The target is a DUF2383 domain-containing protein from Rhodovulum, and the binder is an antibody Fv, with each chain numbered sequentially from its first residue.

Target sequence: MSLPISRSTAEALEAAIQSHLLLRGRLRQAVQTGRAGISPEEASAQGGCDLDRLLGGGDLAAAARGARHVREIARSHAEFHACAGRILRLVADRRVGTAERALGVELRDISNRMIAEIEALQDELKAPTGA

Starting binder, heavy chain then light chain: VH: QVQLQQSDAELVKPGASVKISCKASGYTFTDHFMHWAKQKPEQGLEWIGYILPYDGSTKYNEKFKGKATLTADKSSSTAYMQLNSLTSEDSAVYFCKRGRRGHWGQGTTLTVSS VL: DIQMTQSPASLSVSVGETVTITCRASENIEDQLAWYQQKQGKSPQLLVYAANNLADGVPSRFSGSGSGTQYSLKINSLQSEDFGSYYCQHLLELPYTFGGGTRLEIK

Folding the sequences together gives this model.
Amino acid sequence: MSLPISRSTAEALEAAIQSHLLLRGRLRQAVQTGRAGISPEEASAQGGCDLDRLLGGGDLAAAARGARHVREIARSHAEFHACAGRILRLVADRRVGTAERALGVELRDISNRMIAEIEALQDELKAPTGA
Amino acid sequence: QVQLQQSDAELVKPGASVKISCKASGYTFTDHFMHWAKQKPEQGLEWIGYILPYDGSTKYNEKFKGKATLTADKSSSTAYMQLNSLTSEDSAVYFCKRGRRGHWGQGTTLTVSS
Amino acid sequence: DIQMTQSPASLSVSVGETVTITCRASENIEDQLAWYQQKQGKSPQLLVYAANNLADGVPSRFSGSGSGTQYSLKINSLQSEDFGSYYCQHLLELPYTFGGGTRLEIK
């Protein structure tokens, strides 16, 4: 009998970084081309996102050595998705200049802060044992 | 303190295989990706791949598929890289590194000479 | 694969001068760029992550900048301990390729 492939907290945080970088790239393409591969509603939705599940399940709070990084990740994650949705609405409204600024300044700052906090949490994870 | 202690320098013949070790201490070995990189003086640094010791899952740079095999032993907190079918192109310093922002091991020099 | 082109390959400068090293990515890497310092005979050490964030303990005379495909590492008022090699690496998607390096030598 083989053990099922399971996702550790470290692997899940790495996957969260990758999925948000992918979304950021799709936003850039949408701004550049005027054609979005996802809707503003899909981009703004936190529910169904892997990071949202990690934040809501308590797993990060249990794995973290303190609450600061988890709170900032939660804050910046919400800001990210709100900004992503707004960027796609601007693209749909053909507000290219405004969309470019929202992507290149606002989303960039939110995204880089979020990823930095996730990386900081990865460096501070507790052992998963009862020890 | 996080420490990554790599195995000693190796001198081997072409066609042989070698297994380089990276022993971790000061953190929970299973919870962090371990990356490997190759450095030649004239060619700089190349990323080889990573392993998550928790379940042994790996990802490789396509250039190193078939050349490098990454494994981990949870009981000894040691990551390994095996290099097969050695040629002079494999002569380099090899590093392990913990995660995206982690510490690097001290390096292991591999010399492939006939 | 995303290629990283780093320049210059080498640079001879005096203590106190300001140095700029550049990296160009073959495609947009979304700020996922790290800078490393490697002193002779040592392993690389992280200086900058996510394009413009200094790693803990790195002196403020170092700074990273850039976006998209163009990134720079700047060293203000160069100190004797800053001589060595510098590498950029992207961390957007596999494989995580490095730039060719810059050797910084004392004039």

Every structure and every effect described here comes from computation, a structure prediction model's view of the interface, and none has been confirmed by experiment.

The first trial makes one mutation, light-chain E30→N in CDR-L1. In the parent sequence, which at this point is the starting design, E30 forms salt bridges with target R24 and R28, packs against R24, and makes a hydrogen bond to R24 through its own backbone. With E30→N, the predicted hold of the binder on the target loosens. The model gives no dependable placement for the variant, so its new contacts cannot be read. A likely reason is charge: asparagine is polar but neutral, and cannot form a salt bridge with either arginine. The parent sequence is kept.

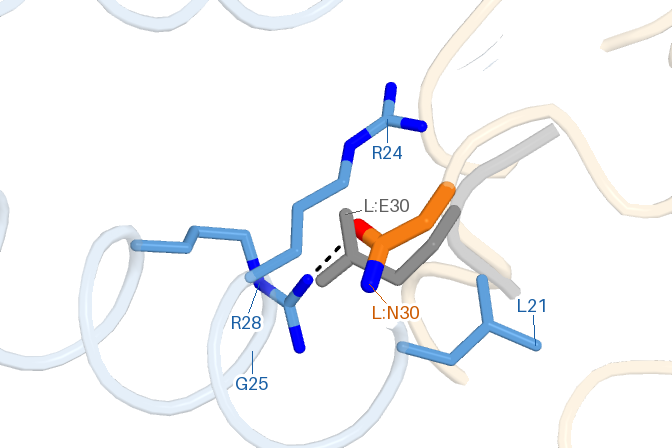
Light-chain E30→N in close-up, with the old side chain in gray, the new one in orange, and target residues L21, R24, G25 and R28 in blue. In every panel, a dashed line is a polar contact in that particular model; the discussion ignores those that don't recur across predictions.

The second trial turns to the heavy chain, with L52→Q in CDR-H2. L52 packs against target E11, presumably through the carbon-rich part of that glutamate. Once L52→Q is made, the predicted interaction with the target is undermined. Again the variant has no pose firm enough to show what Q52 touches. Glutamine is similar in size to leucine but polar, so the loss may reflect weaker nonpolar packing. L52 stays in the parent sequence.

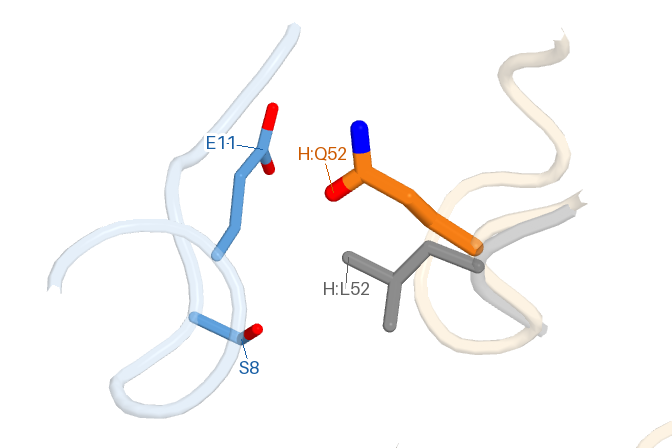
Heavy-chain L52→Q laid onto the earlier design's pose, near target residues S8 and E11.

The third trial combines three light-chain mutations: N28→Y and D31→L in CDR-L1, and Y49→K in the framework. N28 packs against target R28. D31 forms salt bridges with R24 and R108, a hydrogen bond to N112, and packing against R108 and N112. Y49 packs against A116. According to the structural model, the three together decrease binding to the target. The variant's contacts are too uncertain to interpret. Replacing D31 with leucine removes a negative charge that faces two arginines, which may contribute, but the trial cannot divide the loss among its three mutations. None is carried forward.

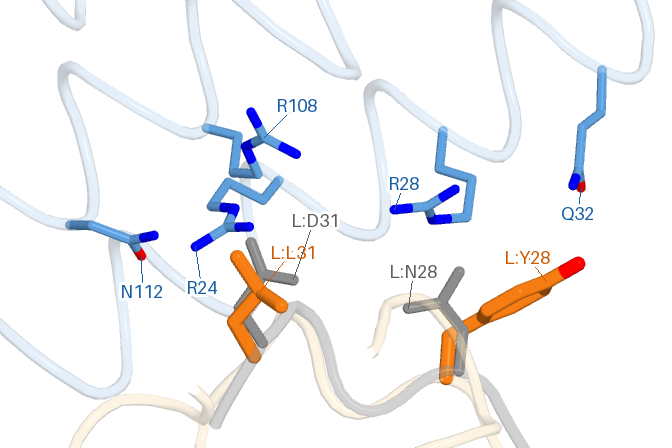
Light-chain N28→Y and D31→L, with target residues R24, R28, Q32, R108 and N112.

The fourth trial is heavy-chain R100→S in CDR-H3. R100 reaches two acidic residues of the target, forming salt bridges with E14 and E119, and it also packs against E14 and I17. Summary for R100→S: a predicted setback. No reliable pose shows where S100 sits. Serine is short and uncharged, so it probably cannot replace either the salt bridges or the packing of the long arginine side chain. The parent sequence remains the starting design.

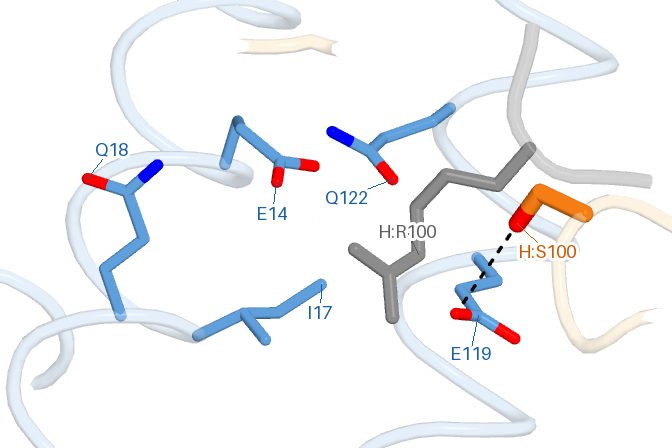
Heavy-chain R100→S, with target residues E14, I17, Q18, E119 and Q122.

The fifth trial is heavy-chain D55→S in CDR-H2. D55 lies close to target E11, and both residues carry negative charge. With D55→S, the predicted hold of the binder on the target tightens by a large margin. S55 now makes a hydrogen bond to E11. The probable reason is that a neutral, polar side chain removes the repulsion and can bond with the glutamate instead. Elsewhere, heavy-chain D31 gains a hydrogen bond to the backbone of target A127 and light-chain L92 packs against L21, while light-chain Y49 loses its packing on A116. The design with S55 becomes the new parent sequence.

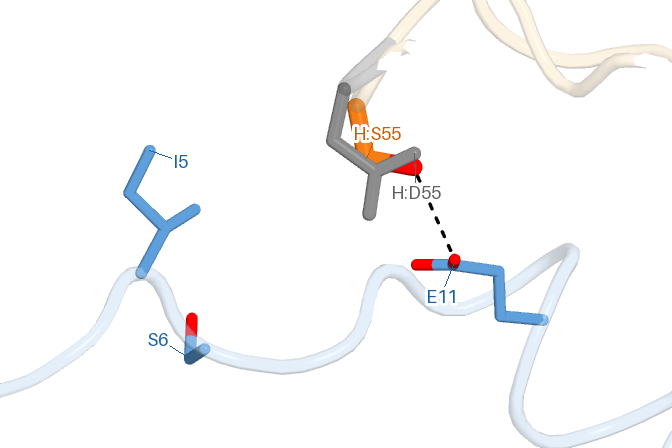
Heavy-chain D55→S, with target residues I5, S6 and E11.

The sixth trial is heavy-chain F33→L in CDR-H1. F33 packs against target E11 and E14, its ring lying against the side chains of two glutamates. Once F33→L is made, the predicted interaction with the target is severely undermined. L33 still packs against E14 but no longer against E11, and heavy-chain Y54 loses its contact with S8. Leucine is nonpolar too, but it is smaller and has no aromatic ring, so it may cover too little of this surface. F33 is retained.

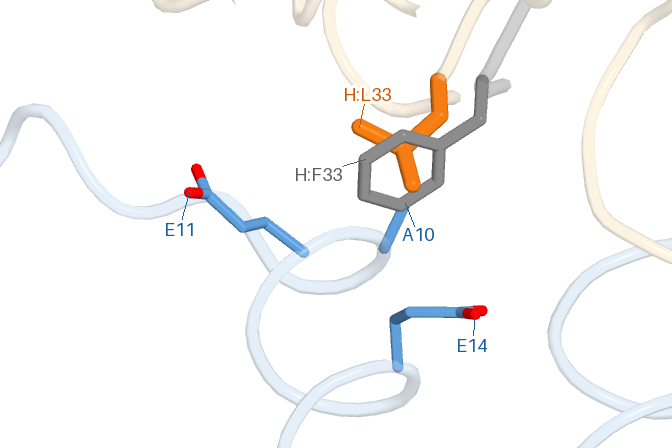
Heavy-chain F33→L, with target residues A10, E11 and E14.

The seventh trial is heavy-chain D31→G, also in CDR-H1. The side chain of D31 makes the hydrogen bond to the backbone of target A127 that appeared with S55. According to the structural model, D31→G greatly decreases binding to the target. G31 has only marginal contact with A10 and L125. Glycine has no side chain, so the hydrogen bond goes and nothing fills its place, which probably accounts for at least part of the loss. D31 remains in the parent sequence.

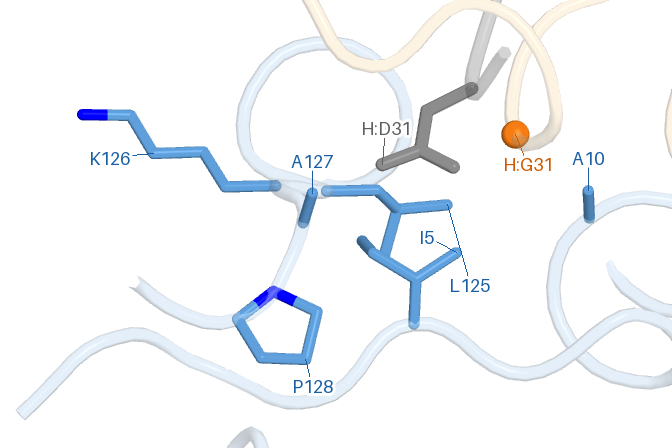
Heavy-chain D31→G, with target residues I5, A10, L125, K126, A127 and P128.

The eighth trial returns to light-chain position 30 with E30→I. The parent residue is still the glutamate that bridges to target R24 and R28, packs against R24, and bonds to it through its backbone. Summary for E30→I: a large predicted setback. The new contacts cannot be read with any confidence. Isoleucine is nonpolar and uncharged, a poor partner for two positively charged side chains, and that is the likeliest explanation. E30 is kept.

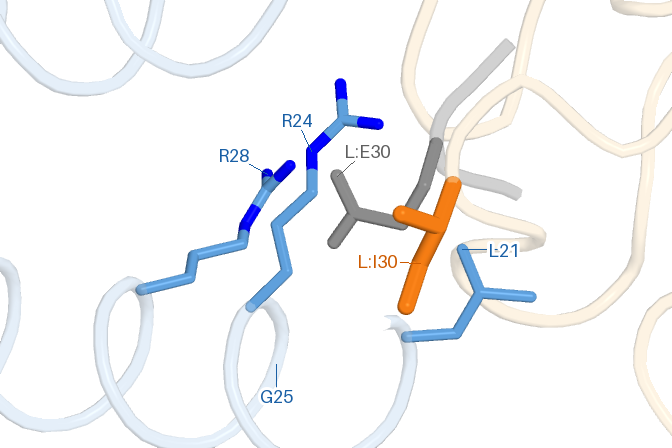
Light-chain E30→I, with target residues L21, R24, G25 and R28.

The ninth trial returns to heavy-chain position 31, this time with D31→A. At stake is the same hydrogen bond from D31 to the backbone of target A127. With D31→A, the predicted hold of the binder on the target tightens markedly. A31 packs against L125, A127 and P128. Nearby, T28 now packs against K126 and bonds to its backbone, giving up its packing on A127, and T30 packs against P128. Alanine, like glycine, gives up the aspartate's hydrogen bond, but its small nonpolar side chain appears to suit this largely nonpolar stretch of the target. A31 joins S55 in the new parent sequence.

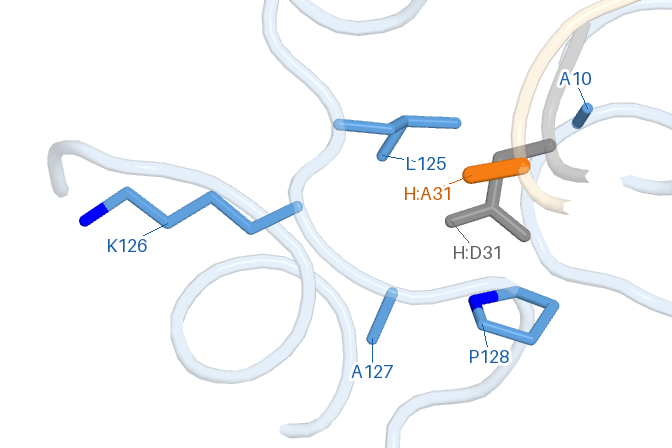
Heavy-chain D31→A, with target residues A10, L125, K126, A127 and P128.

The tenth trial makes three mutations: heavy-chain T30→S and F33→T in CDR-H1, and light-chain Y96→R in CDR-L3. T30 packs against target P128, F33 now packs against A10, E11 and E14, and Y96 makes a hydrogen bond to E14. Once these three are made, the predicted interaction with the target is badly undermined. R96 does form a salt bridge with E14, but S30 has little contact with P128, T33 has no lasting contact with the target, and A31 no longer packs against A127 or P128. The loss of the large aromatic F33 is a plausible contributor, though the trial does not isolate it. The parent sequence is unchanged.

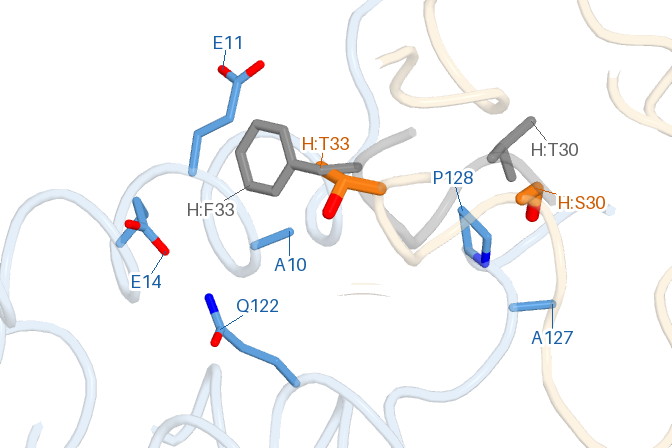
Heavy-chain T30→S and F33→T, with target residues A10, E11, E14, Q122, A127 and P128.

The eleventh trial tests heavy-chain F33→H alone, against the same packing on target A10, E11 and E14. According to the structural model, F33→H greatly decreases binding to the target. H33 keeps only the contact with E14, and A31 again loses A127 and P128. Histidine is aromatic but smaller and more polar than phenylalanine, so a ring alone does not seem to be enough here. F33 stays.

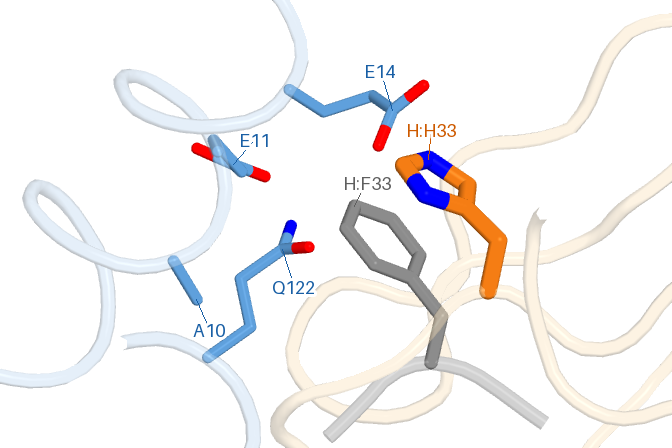
Heavy-chain F33→H, with target residues A10, E11, E14 and Q122.

The twelfth trial is heavy-chain T30→R, at the residue that packs against target P128. Summary for T30→R: a neutral change, by prediction. R30 also packs against P128, while A31 loses its contact with L125. The preserved packing on the proline may be why so large a change in size and charge makes little difference. With no gain to carry forward, T30 stays.

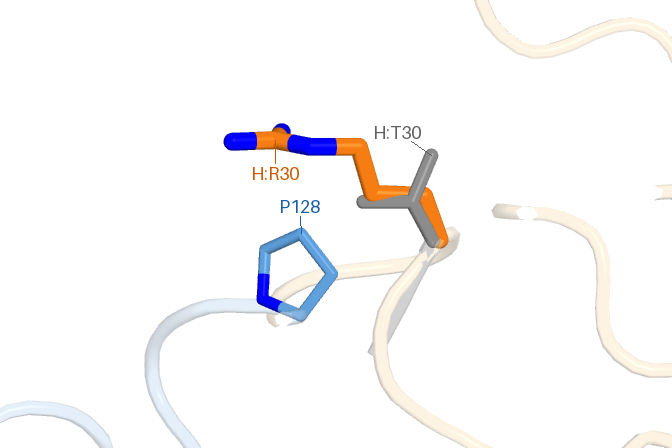
Heavy-chain T30→R, with target residue P128.

The thirteenth trial combines three heavy-chain mutations: Y54→N in CDR-H2, and R98→H and R101→Y in CDR-H3. Y54 packs against target S8, P128 and T129. The side chain of R98 makes a hydrogen bond to the backbone of D123, and R101 packs against E119. With these three mutations, the predicted hold of the binder on the target loosens greatly. The model settles on no trustworthy arrangement for the new residues. Losing a large aromatic side chain and two arginines beside an acidic surface could well be costly, but the individual shares are unknown. All three original residues remain.

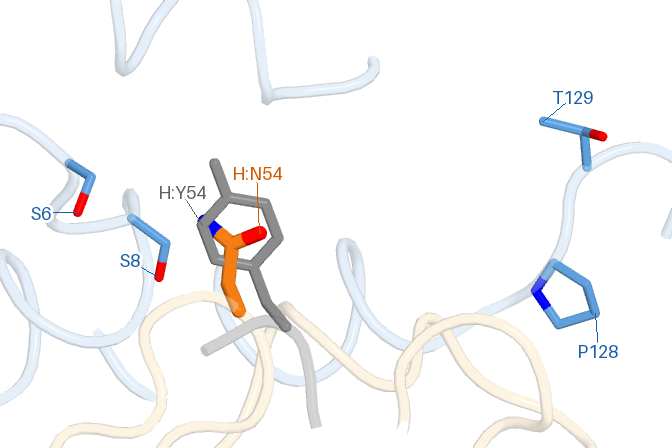
Heavy-chain Y54→N, with target residues S6, S8, P128 and T129.

The fourteenth trial is light-chain Q32→L in CDR-L1. Q32 packs against target L21. Once Q32→L is made, the predicted interaction with the target is greatly undermined. L32 still packs against L21, so the direct contact does not explain the result. The differences lie elsewhere: heavy-chain A31 loses P128, light-chain N28 loses R28, and the backbone hydrogen bond from E30 to R24 disappears. Why one substitution should disturb all of these is not clear from the contacts. Q32 is kept.

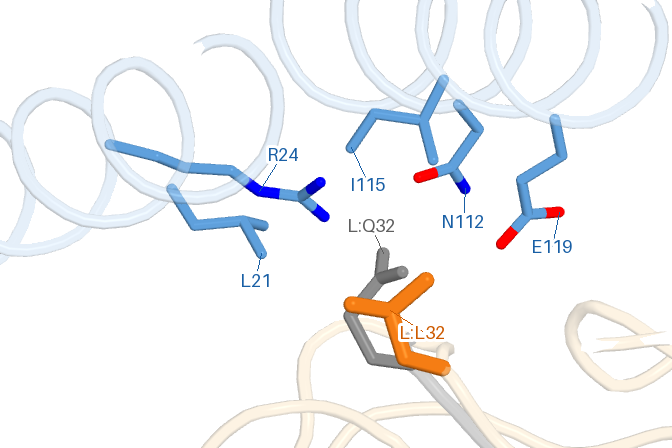
Light-chain Q32→L, with target residues L21, R24, N112, I115 and E119.

The fifteenth trial combines heavy-chain L52→M in CDR-H2 with light-chain E30→D in CDR-L1 and N53→K in CDR-L2. L52 packs against target E11, E30 holds R24 and R28 as before, and N53 has no lasting contact. According to the structural model, the three together increase binding to the target, by a plain margin. M52 packs against S8 as well as E11, D30 keeps every contact listed for E30, and K53 packs against A116. The added packing by M52 and K53 may help, but no single mutation can be credited. All three enter the parent sequence.

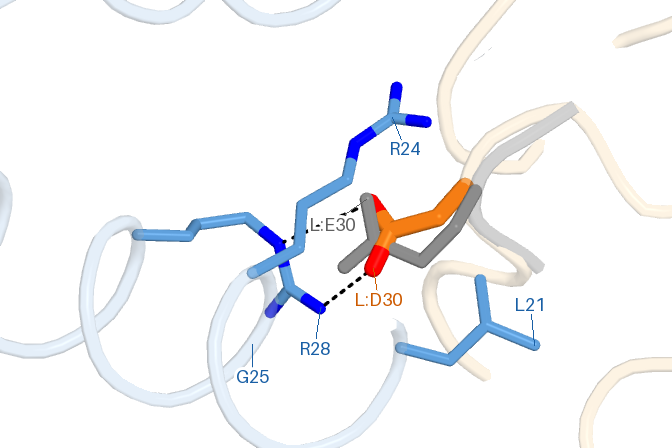
Light-chain E30→D, with target residues L21, R24, G25 and R28.

The sixteenth trial is heavy-chain S57→D in CDR-H2, where S57 has only slight contact with target E11. Summary for S57→D: a neutral change, by prediction. D57 brings a negative charge close to that of E11, while Y54 gains packing against R7. The two effects may roughly cancel. S57 stays.

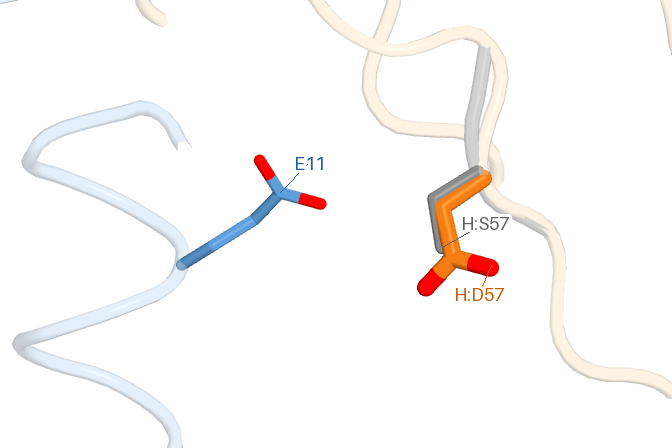
Heavy-chain S57→D, with target residue E11.

The best design is therefore the parent sequence left by the fifteenth trial, with heavy-chain A31, M52 and S55 and light-chain D30 and K53. It is predicted to bind far better than the starting design.

Final binder, heavy chain then light chain: VH: QVQLQQSDAELVKPGASVKISCKASGYTFTAHFMHWAKQKPEQGLEWIGYIMPYSGSTKYNEKFKGKATLTADKSSSTAYMQLNSLTSEDSAVYFCKRGRRGHWGQGTTLTVSS VL: DIQMTQSPASLSVSVGETVTITCRASENIDDQLAWYQQKQGKSPQLLVYAANKLADGVPSRFSGSGSGTQYSLKINSLQSEDFGSYYCQHLLELPYTFGGGTRLEIK

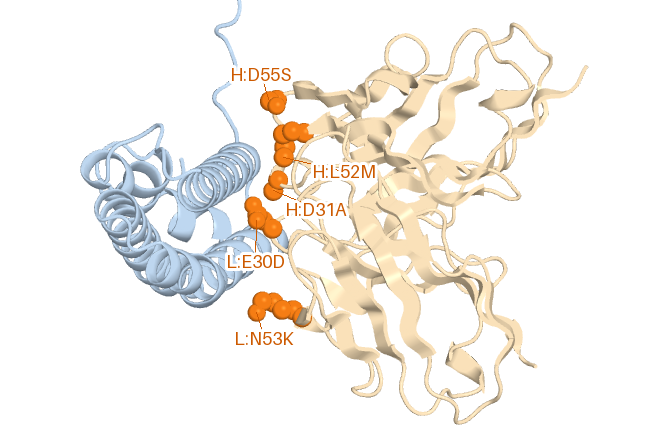
The whole final complex, with the target in pale blue, the binder in pale orange, and the side chains that differ from the starting design as orange spheres.

Taken together, the predictions favor a binder that matches charge on two sides of the target and packs closely between them. The light chain faces target R24, R28 and R108, and position 30 there should be acidic: asparagine and isoleucine both fare worse, while aspartate keeps the salt bridges within a winning combination. D31 also pairs with arginines, though its replacement was tried only alongside others. Q32 is best left alone, for reasons the contacts do not reveal.

The heavy chain faces target E11, E14, E119 and D123. R100 is favored for its reach to E14 and E119; R98 and R101 probably matter too, but they were changed only together with Y54. Position 33 wants phenylalanine, since neither leucine nor histidine replaces it. Position 55 favors a small, neutral, polar residue over an acid beside E11, although an acid at position 57 is tolerated. At position 52, nonpolar side chains look preferable to glutamine, with methionine's own contribution unresolved.

Along the target's loop from L125 to T129, position 31 favors alanine's small nonpolar side chain over both aspartate and glycine, while position 30 accepts threonine or arginine. The main things to avoid are uncharged residues facing the arginines, an acid at position 55, and any loss of bulk at F33.